# Binder mutations at the interface with a Porticoccaceae sulfurtransferase

The target is a sulfurtransferase from a Porticoccaceae bacterium.

Target sequence: MVNSNKNLKKLDSWNSHVAEAFADELQIAFQEEHLEIVKLARSFFDEYGFSPSLRPLCKYIALNLETKKANGLYLNKLFPGSPAKNIAYIAGIPKPKNCL

Starting binder sequence: SKAEEDARDKAAMALIRTIRRLIRAGKLSKKDAKIAFKIVDKYEDTIADVFADSPESREVARQELDVVKQQLQAVADGKSLEEVLAIVPQ

Backbone model:
């Protein structure tokens, strides 16, 4: 399944198995810690209509999960390189604008 | 302060979530849409900052808030739910 990172719609046919396949493409060993963050990114998209970049995603994690996971170091450990971009890819939502 | 910034972030995110949910459910009156428009317009820059981490992502957030304002105006003008929901980002 090919995921688009343009301003296309959220991928509706999505589940943990699809997410794991996308993570494998990025050479990420997909675990429960990844899934909970990816689900939050999808939830953010559902609530606000756009894909979160890193800082707003961290704010959303702090409000809806745990503050200790709401930082770039934690997210880069789970999703190395470009965390917000990689999270969006695995989540089946458009690439966040201004992901460098 | 950090506590004040966190409270601001929570309030802004809750406000926009609530407005968007009410619009999509068709449960926002013309009167309430006018009130919501004024609030979002007055605090637009502050709200956009909550949803952004660069000047460029702030502009994306502003564009999304402009869509919300256009939808609120359409509700205030008595447009149908179908017409309101057809208003999307450019």
């Amino acid at each position: 399944m090919v995921n688009s990172n343009k301003n296309l719609k959220k991928l509706d046919s999505w589940n943990s198995h699809v997410a794991e396949a996308f993570a494998d493409e990025l050479q990420i060993a997909f675990q429960e810690e990844h899934l909970e963050i990816v689900k939050l990114a999808r939830s953010f998209f559902d609530e606000y209509g756009f894909s979160p970049s890193l800082r707003p995603l961290c704010k959303y994690i702090a409000l809806n999960l745990e503050t200790k996971k709401a930082n770039g170091l934690y997210l880069n450990k789970l999703f190395p390189g470009s965390p917000a971009k990689n999270i969006a890819y695995i989540a089946g939502i458009p690439k966040p604008k201004n992901c460098l | 302060s950090k506590a004040e910034e966190d409270a601001r972030d929570k309030a802004a995110m809750a406000l926009i979530r609530t407005i968007r949910r009410l619009i999509r459910a068709g449960k926002l009156s013309k009167k309430d849409a006018k009130i919501a428009f004024k609030i979002v317009d007055k605090y637009e820059d502050t709200i956009a900052d909550v949803f952004a981490d660069s000047p460029e992502s702030r502009e994306v957030a502003r564009q999304e808030l402009d869509v919300v304002k256009q939808q609120l105006q359409a509700v205030a003008d008595g447009k149908s739910l179908e017409e309101v929901l057809a208003i999307v980002p450019q």

All structures described here, and every gain, loss or absence of change in binding, are computational estimates and not measurements.

## The binder loop and neighboring helices

Trial 1. Status of p.Asp53Ser: predicted affinity improves over the starting design. Asp53, in the loop between binder helices 2 and 3, hydrogen bonds to target Ser53 and the backbone of target Leu54 and Arg55, and rests against Arg55. The serine instead lies against target Asn98 and hydrogen bonds to it. Binder Pro55 settles onto target Arg55, while the backbone of binder Val50 loses its hydrogen bond to target Lys59. A smaller, uncharged side chain may let the loop sit more comfortably. The mutation is carried forward.

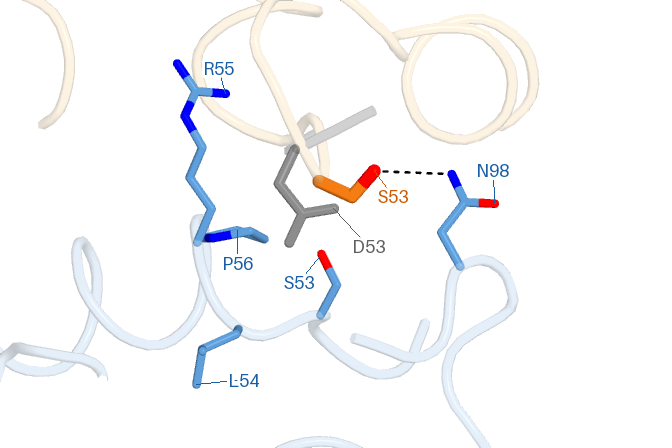
The p.Asp53Ser site with target Ser53, Leu54, Arg55, Pro56 and Asn98; in the close-ups, the old side chain is gray, the new one orange and target residues blue. Throughout, dashed lines are the polar contacts of just the one model drawn; the text counts only contacts that most of the models share.

Trial 2. p.Ile16Asn, p.Ser53Asp and p.Glu64Tyr in the binder: likely a far poorer binder than the best design so far. In helix 1, Asn16 keeps the isoleucine's contact with target Tyr48 and adds a hydrogen bond to its backbone. The restored Asp53 finds no stable partner. In helix 3, Tyr64 reaches target Phe44 and Tyr48 as well as Phe50, but cannot form the salt bridge that Glu64 makes with target Lys97. The binder shifts, and its Lys10 leaves target Leu63. A polar asparagine may suit the aromatic surface poorly, or the tyrosine may displace the binder, but the effects cannot be separated. None is kept.

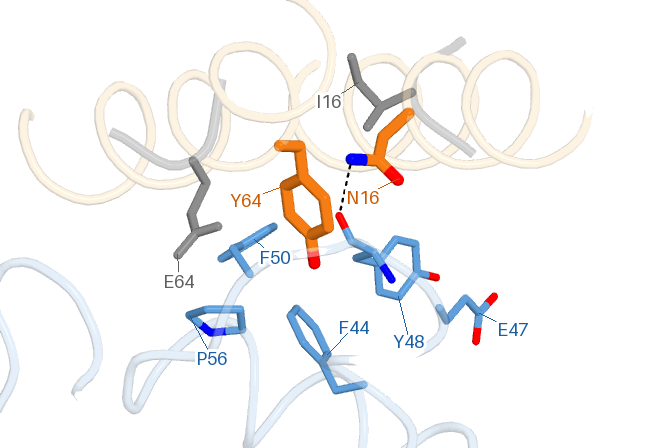
p.Glu64Tyr and p.Ile16Asn with target Phe44, Glu47, Tyr48, Phe50 and Pro56, the old binder superposed on the new pose.

Trial 3. The binder bearing p.Ala14Lys is predicted to engage the target far less tightly than the best design so far does. Ala14, in helix 1, has no persistent contact with the target, and the variant cannot be placed reliably, so contacts offer no explanation. A long, charged side chain might disturb the binder's own packing. Alanine stays.

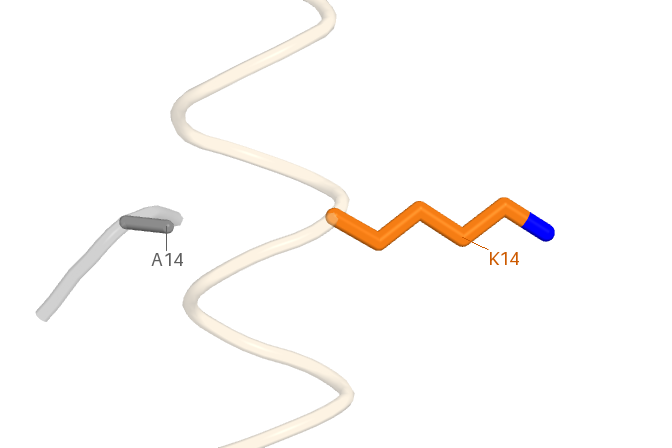
p.Ala14Lys superposed on the earlier design's pose, with no target residue near enough to be drawn.

Trial 4. If p.Ser54Tyr goes ahead, the best design so far is expected to remain the better binder by a wide margin. Binder Ser54, in the loop, only grazes target Arg55, whereas the tyrosine lies against target Leu100. Some hydrogen bonds appear nearby, but Arg55 loses both its salt bridge with binder Asp49 and its contact with binder Pro55, and binder Ser53 no longer rests on target Asn98. The bulky ring seems to gain a peripheral contact at the expense of the fit around Arg55. The mutation is dropped.

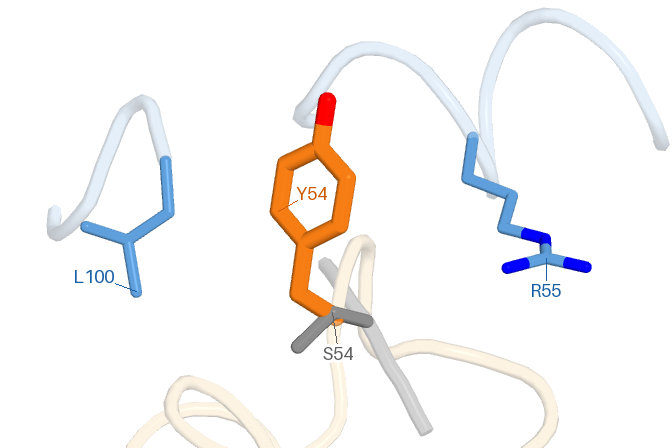
The p.Ser54Tyr site with target Arg55 and Leu100.

Trial 5. Status of p.Ser57Gln: predicted affinity falls below that of the best design so far. Ser57, another binder loop residue, hydrogen bonds to target Asn98. Glutamine only brushes that residue, and binder Ser53 also loses its packing there. Although both side chains are polar, glutamine is probably too long to make the same bond from this position. Ser57 is retained.

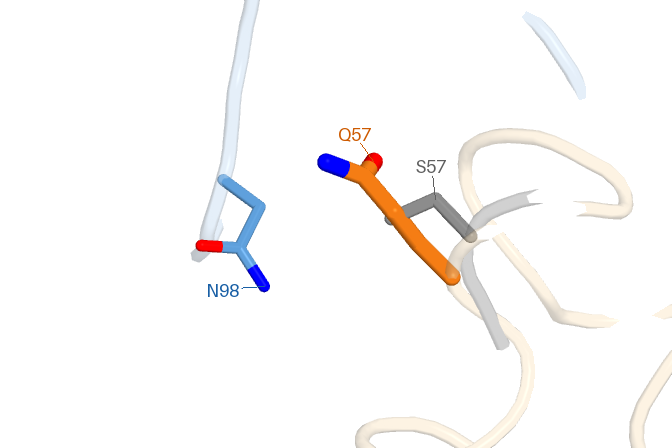
The p.Ser57Gln site with target Asn98.

## The target's aromatic patch and its surroundings

Trial 6. p.Met13Phe, p.Glu56Gly and p.Glu64Arg in the binder: likely a better binder than the best design so far. Met13, in helix 1, lies against target Tyr48 and Tyr60. Phe13 keeps these contacts and the backbone hydrogen bond to Tyr48, and also reaches target Phe44, Lys59 and Leu63, suggesting that the ring fills this largely hydrophobic site more fully. Binder loop position 56 has no lasting target contact as either glutamate or glycine. Arg64 still rests on target Phe50 but gives up the salt bridge to target Lys97, and binder Ser53 and Val60 lose their packing on target Asn98 and Lys97, respectively.

Phe13 shows the most visible gain, but removing acidic residues or making the loop more flexible could also contribute, and no mutation is tested alone. All three are carried forward with p.Asp53Ser.

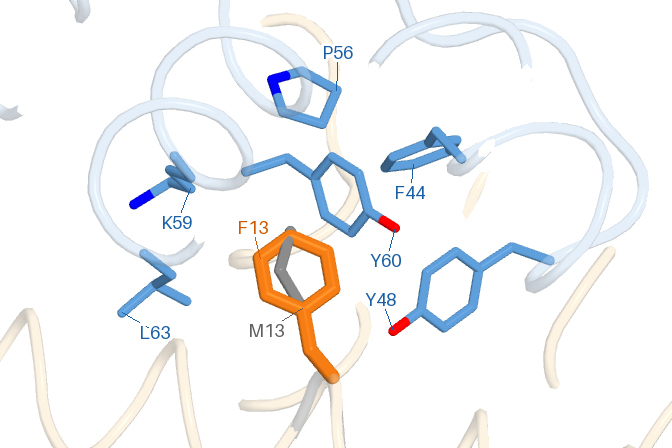
The p.Met13Phe site with target Phe44, Tyr48, Pro56, Lys59, Tyr60 and Leu63.

Trial 7. The binder bearing p.Phe51Tyr is predicted to hold the target much less tightly than the best design so far does. Phe51, in helix 2, nestles against target Phe44, Tyr48 and Phe50. With tyrosine, no dependable model of the complex emerges. The only addition is a hydroxyl group, which suggests that this aromatic site lacks either the room or a hydrogen bonding partner for it. Phenylalanine stays.

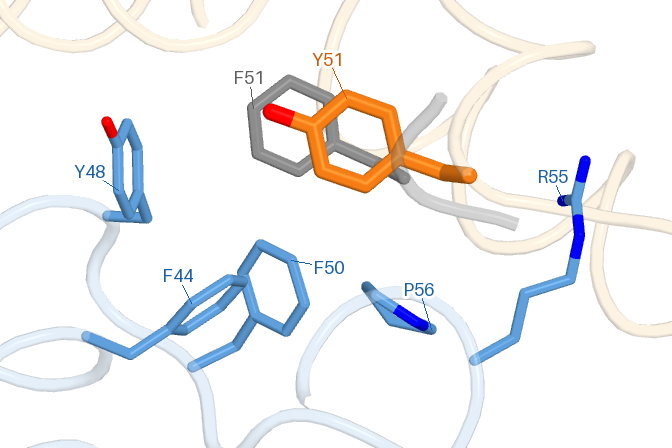
p.Phe51Tyr superposed on the earlier design's pose, with target Phe44, Tyr48, Phe50, Arg55 and Pro56.

Trial 8. If p.Ser53Asp goes ahead, the best design so far is expected to be roughly matched as a binder. Binder Ser53 now makes only glancing contact with target Ser53, Arg55, Pro56 and Asn98. Aspartate hydrogen bonds to target Ser53, with no evident net benefit. The advantage of serine in trial 1 therefore seems to depend on the surrounding sequence, perhaps because its packing on Asn98 has since been lost. Serine is kept.

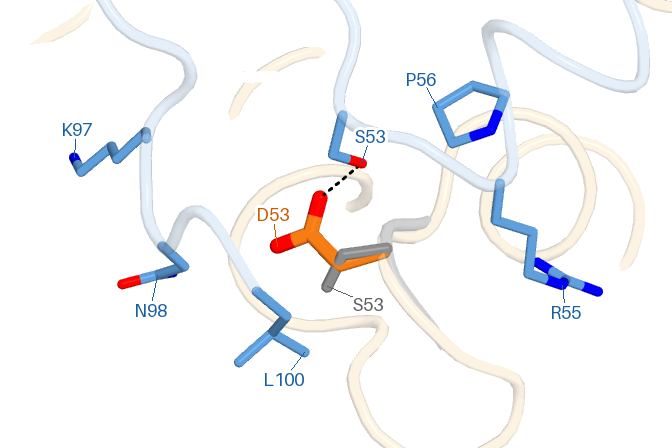
The p.Ser53Asp site with target Ser53, Arg55, Pro56, Lys97, Asn98 and Leu100.

Trial 9. Status of p.Asp9Thr, p.Arg21Met and p.Phe51Arg: predicted affinity drops far below that of the best design so far. In binder helix 1, Asp9 forms a salt bridge with target Lys59 and Arg21 forms one with target Glu47. Neither neutral replacement can do so, and Arg51 brings a charge to the position facing the aromatic patch. The variant's placement is uncertain, and any of these changes could be responsible. All are discarded.

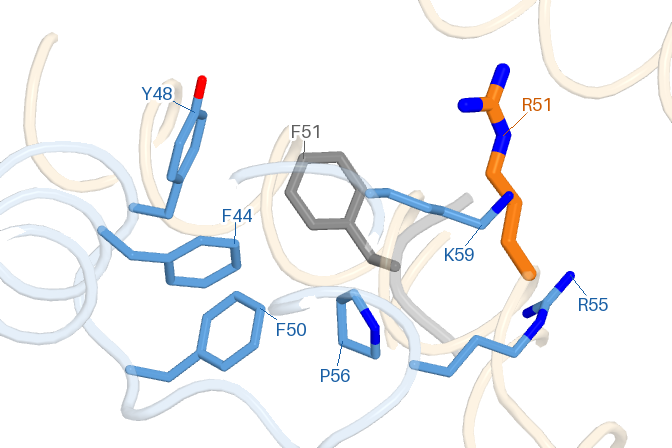
p.Phe51Arg superposed on the earlier design's pose, with target Phe44, Tyr48, Phe50, Arg55, Pro56 and Lys59.

Trial 10. p.Arg8Asp, p.Val50Lys and p.Phe51Arg in the binder: likely a much poorer binder than the best design so far. Arg8, in helix 1, sits near the similarly charged target Arg55 and Lys59, so aspartate could in principle relieve repulsion. However, Val50 in helix 2 skims target Pro56 and Lys59, where a lysine could introduce new repulsion, and the ring of Phe51 is again removed. No reliable pose is obtained. Sharing p.Phe51Arg with trial 9 makes that mutation a suspect without isolating it. The set is not adopted.

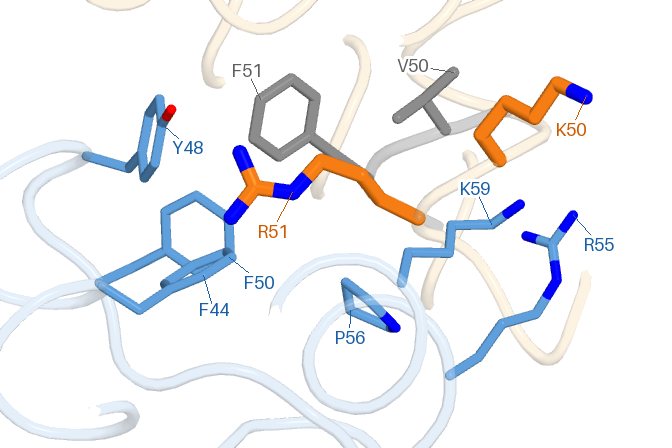
p.Phe51Arg and p.Val50Lys superposed on the earlier design's pose, with target Phe44, Tyr48, Phe50, Arg55, Pro56 and Lys59.

Trial 11. The binder bearing p.Phe13Trp is predicted to engage the target far less tightly than the best design so far does. Binder Phe13 is surrounded by target Phe44, Tyr48, Lys59, Tyr60 and Leu63, and the tryptophan variant has no well-defined bound position. Since both methionine and phenylalanine are accommodated, the larger indole probably exceeds the available space. Phe13 remains.

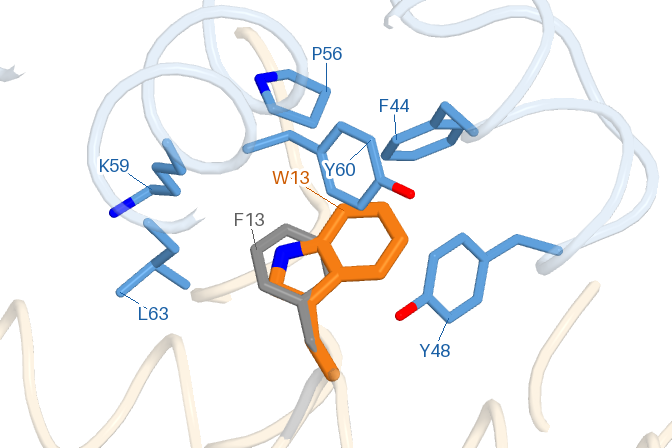
p.Phe13Trp superposed on the earlier design's pose, with target Phe44, Tyr48, Pro56, Lys59, Tyr60 and Leu63.

Trial 12. If p.Asp49Leu, p.Phe51Met and p.Arg64Met go ahead, the best design so far is expected to be much the better binder. Asp49, in binder helix 2, holds target Arg55 through a salt bridge and a backbone hydrogen bond, while binder Phe51 and Arg64 both lie against target Phe50. The variant adopts a different pose, in which none of the new residues keeps steady contact with the target. Hydrophobic side chains alone apparently cannot replace this combination of charge and shape, although the individual costs are unknown. None is carried forward.

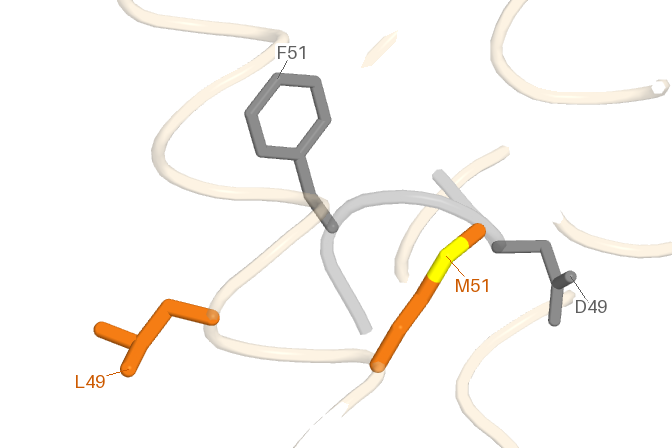
p.Phe51Met and p.Asp49Leu, the old binder superposed on the new pose, with no target residue near enough to be drawn.

## Charged and polar contacts around the patch

Trial 13. Status of p.Arg8Ile, p.Asp9Phe and p.Ser54Asp: predicted affinity is greatly diminished relative to the best design so far. Ile8 removes a positive charge near target Arg55 and Lys59, and Asp54 adds a negative one in the loop beside Arg55, both plausible on electrostatic grounds. Phe9, however, replaces the salt bridge partner of Lys59 with a bulky ring. That loss may matter, but the complex cannot be modelled with confidence and the cause is unresolved. The mutations are set aside.

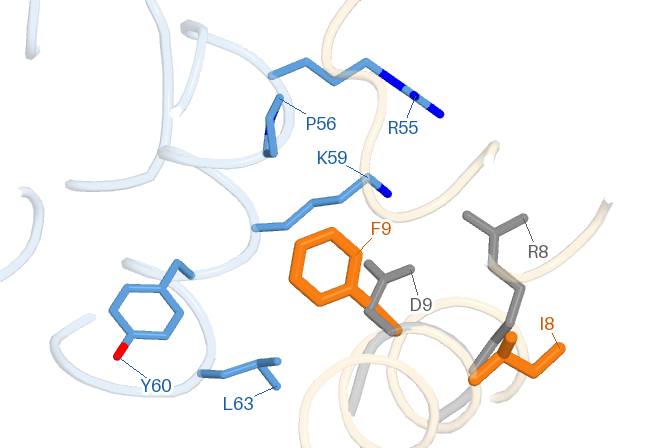
p.Asp9Phe and p.Arg8Ile superposed on the earlier design's pose, with target Arg55, Pro56, Lys59, Tyr60 and Leu63.

Trial 14. p.Asp49Glu in the binder: likely on par with the best design so far. Glutamate preserves both the salt bridge and the backbone hydrogen bond to target Arg55, and binder Ser53 picks up a hydrogen bond to target Ser53. The flexible arginine can presumably meet a carboxylate at either length. With no clear gain, Asp49 stays.

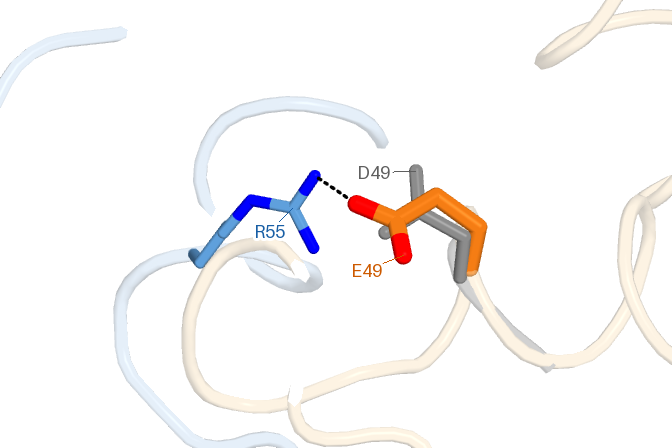
The p.Asp49Glu site with target Arg55.

Trial 15. The binder bearing p.Arg20Glu is predicted to bind much less tightly than the best design so far does. Arg20, in helix 1, hydrogen bonds to the backbone of target Glu47 and lies against target Tyr48. The variant yields no trustworthy pose. Glutamate cannot donate that hydrogen bond and would put a negative charge near Glu47, either of which could explain the loss. Arginine is retained.

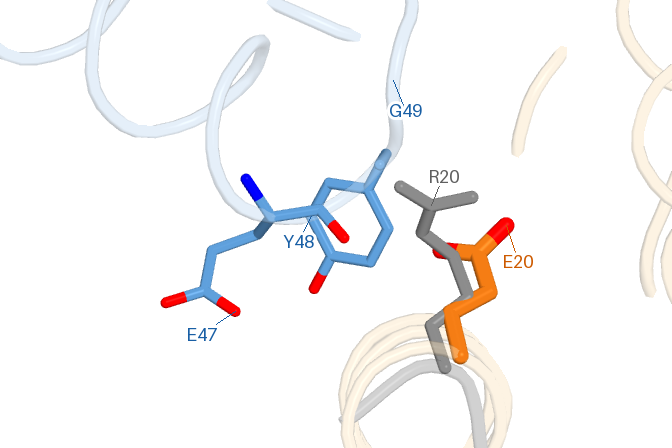
p.Arg20Glu superposed on the earlier design's pose, with target Glu47, Tyr48 and Gly49.

Trial 16. If p.Ser53Ala goes ahead, it is expected to bind about as well as the best design so far. Alanine makes the same light contacts as serine with target Ser53, Arg55, Pro56 and Asn98. Together with trial 8, this suggests that the hydroxyl at binder position 53 contributes little in this background. The mutation is not adopted.

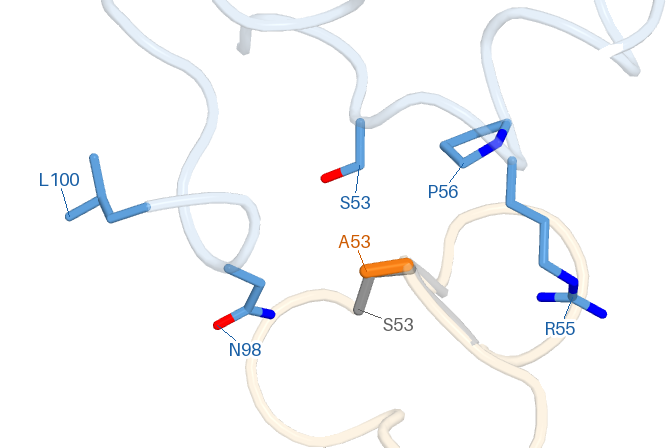
The p.Ser53Ala site with target Ser53, Arg55, Pro56, Asn98 and Leu100.

## The interface as a whole

The best design overall comes from trial 6 and carries p.Met13Phe, p.Asp53Ser, p.Glu56Gly and p.Glu64Arg. It is predicted to bind far better than the starting design, and its interface is modelled with confidence.

Final binder sequence: SKAEEDARDKAAFALIRTIRRLIRAGKLSKKDAKIAFKIVDKYEDTIADVFASSPGSREVARQRLDVVKQQLQAVADGKSLEEVLAIVPQ

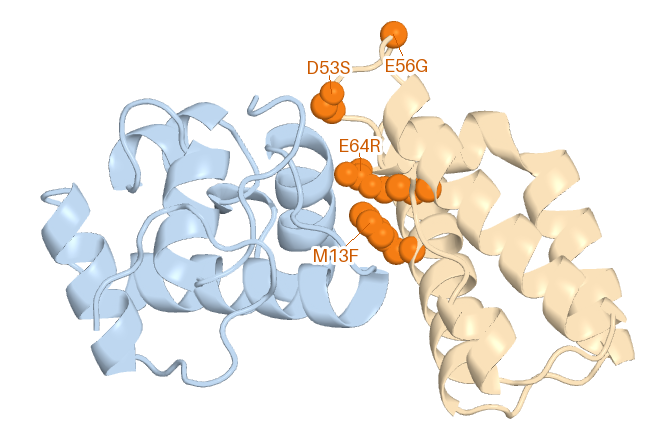
The whole final complex, with the target pale blue, the binder pale orange and side chains that differ from the start as orange spheres.

The predictions favor a closely fitted nonpolar center, with phenylalanine at binder position 51 against target Phe44, Tyr48 and Phe50, and at position 13 between Tyr48 and the helix bearing Lys59, Tyr60 and Leu63. Binder Ile16, Arg17 and Arg64 line this patch.

Around it, they favor complementary polar groups: arginine at binder position 20 for the backbone of target Glu47, and aspartate or glutamate at 49 for target Arg55. Binder Asp9 and Arg21 pair with target Lys59 and Glu47, though neither is tested alone. In the loop, serine is preferred to the larger residues tried at 54 and 57, while position 53 accepts serine, alanine or aspartate in the final background.

The predictions argue against enlarging the central rings to tyrosine at 51 or tryptophan at 13, reversing the charge at 20, or placing lysine at 14, even though that position lies outside the contact surface.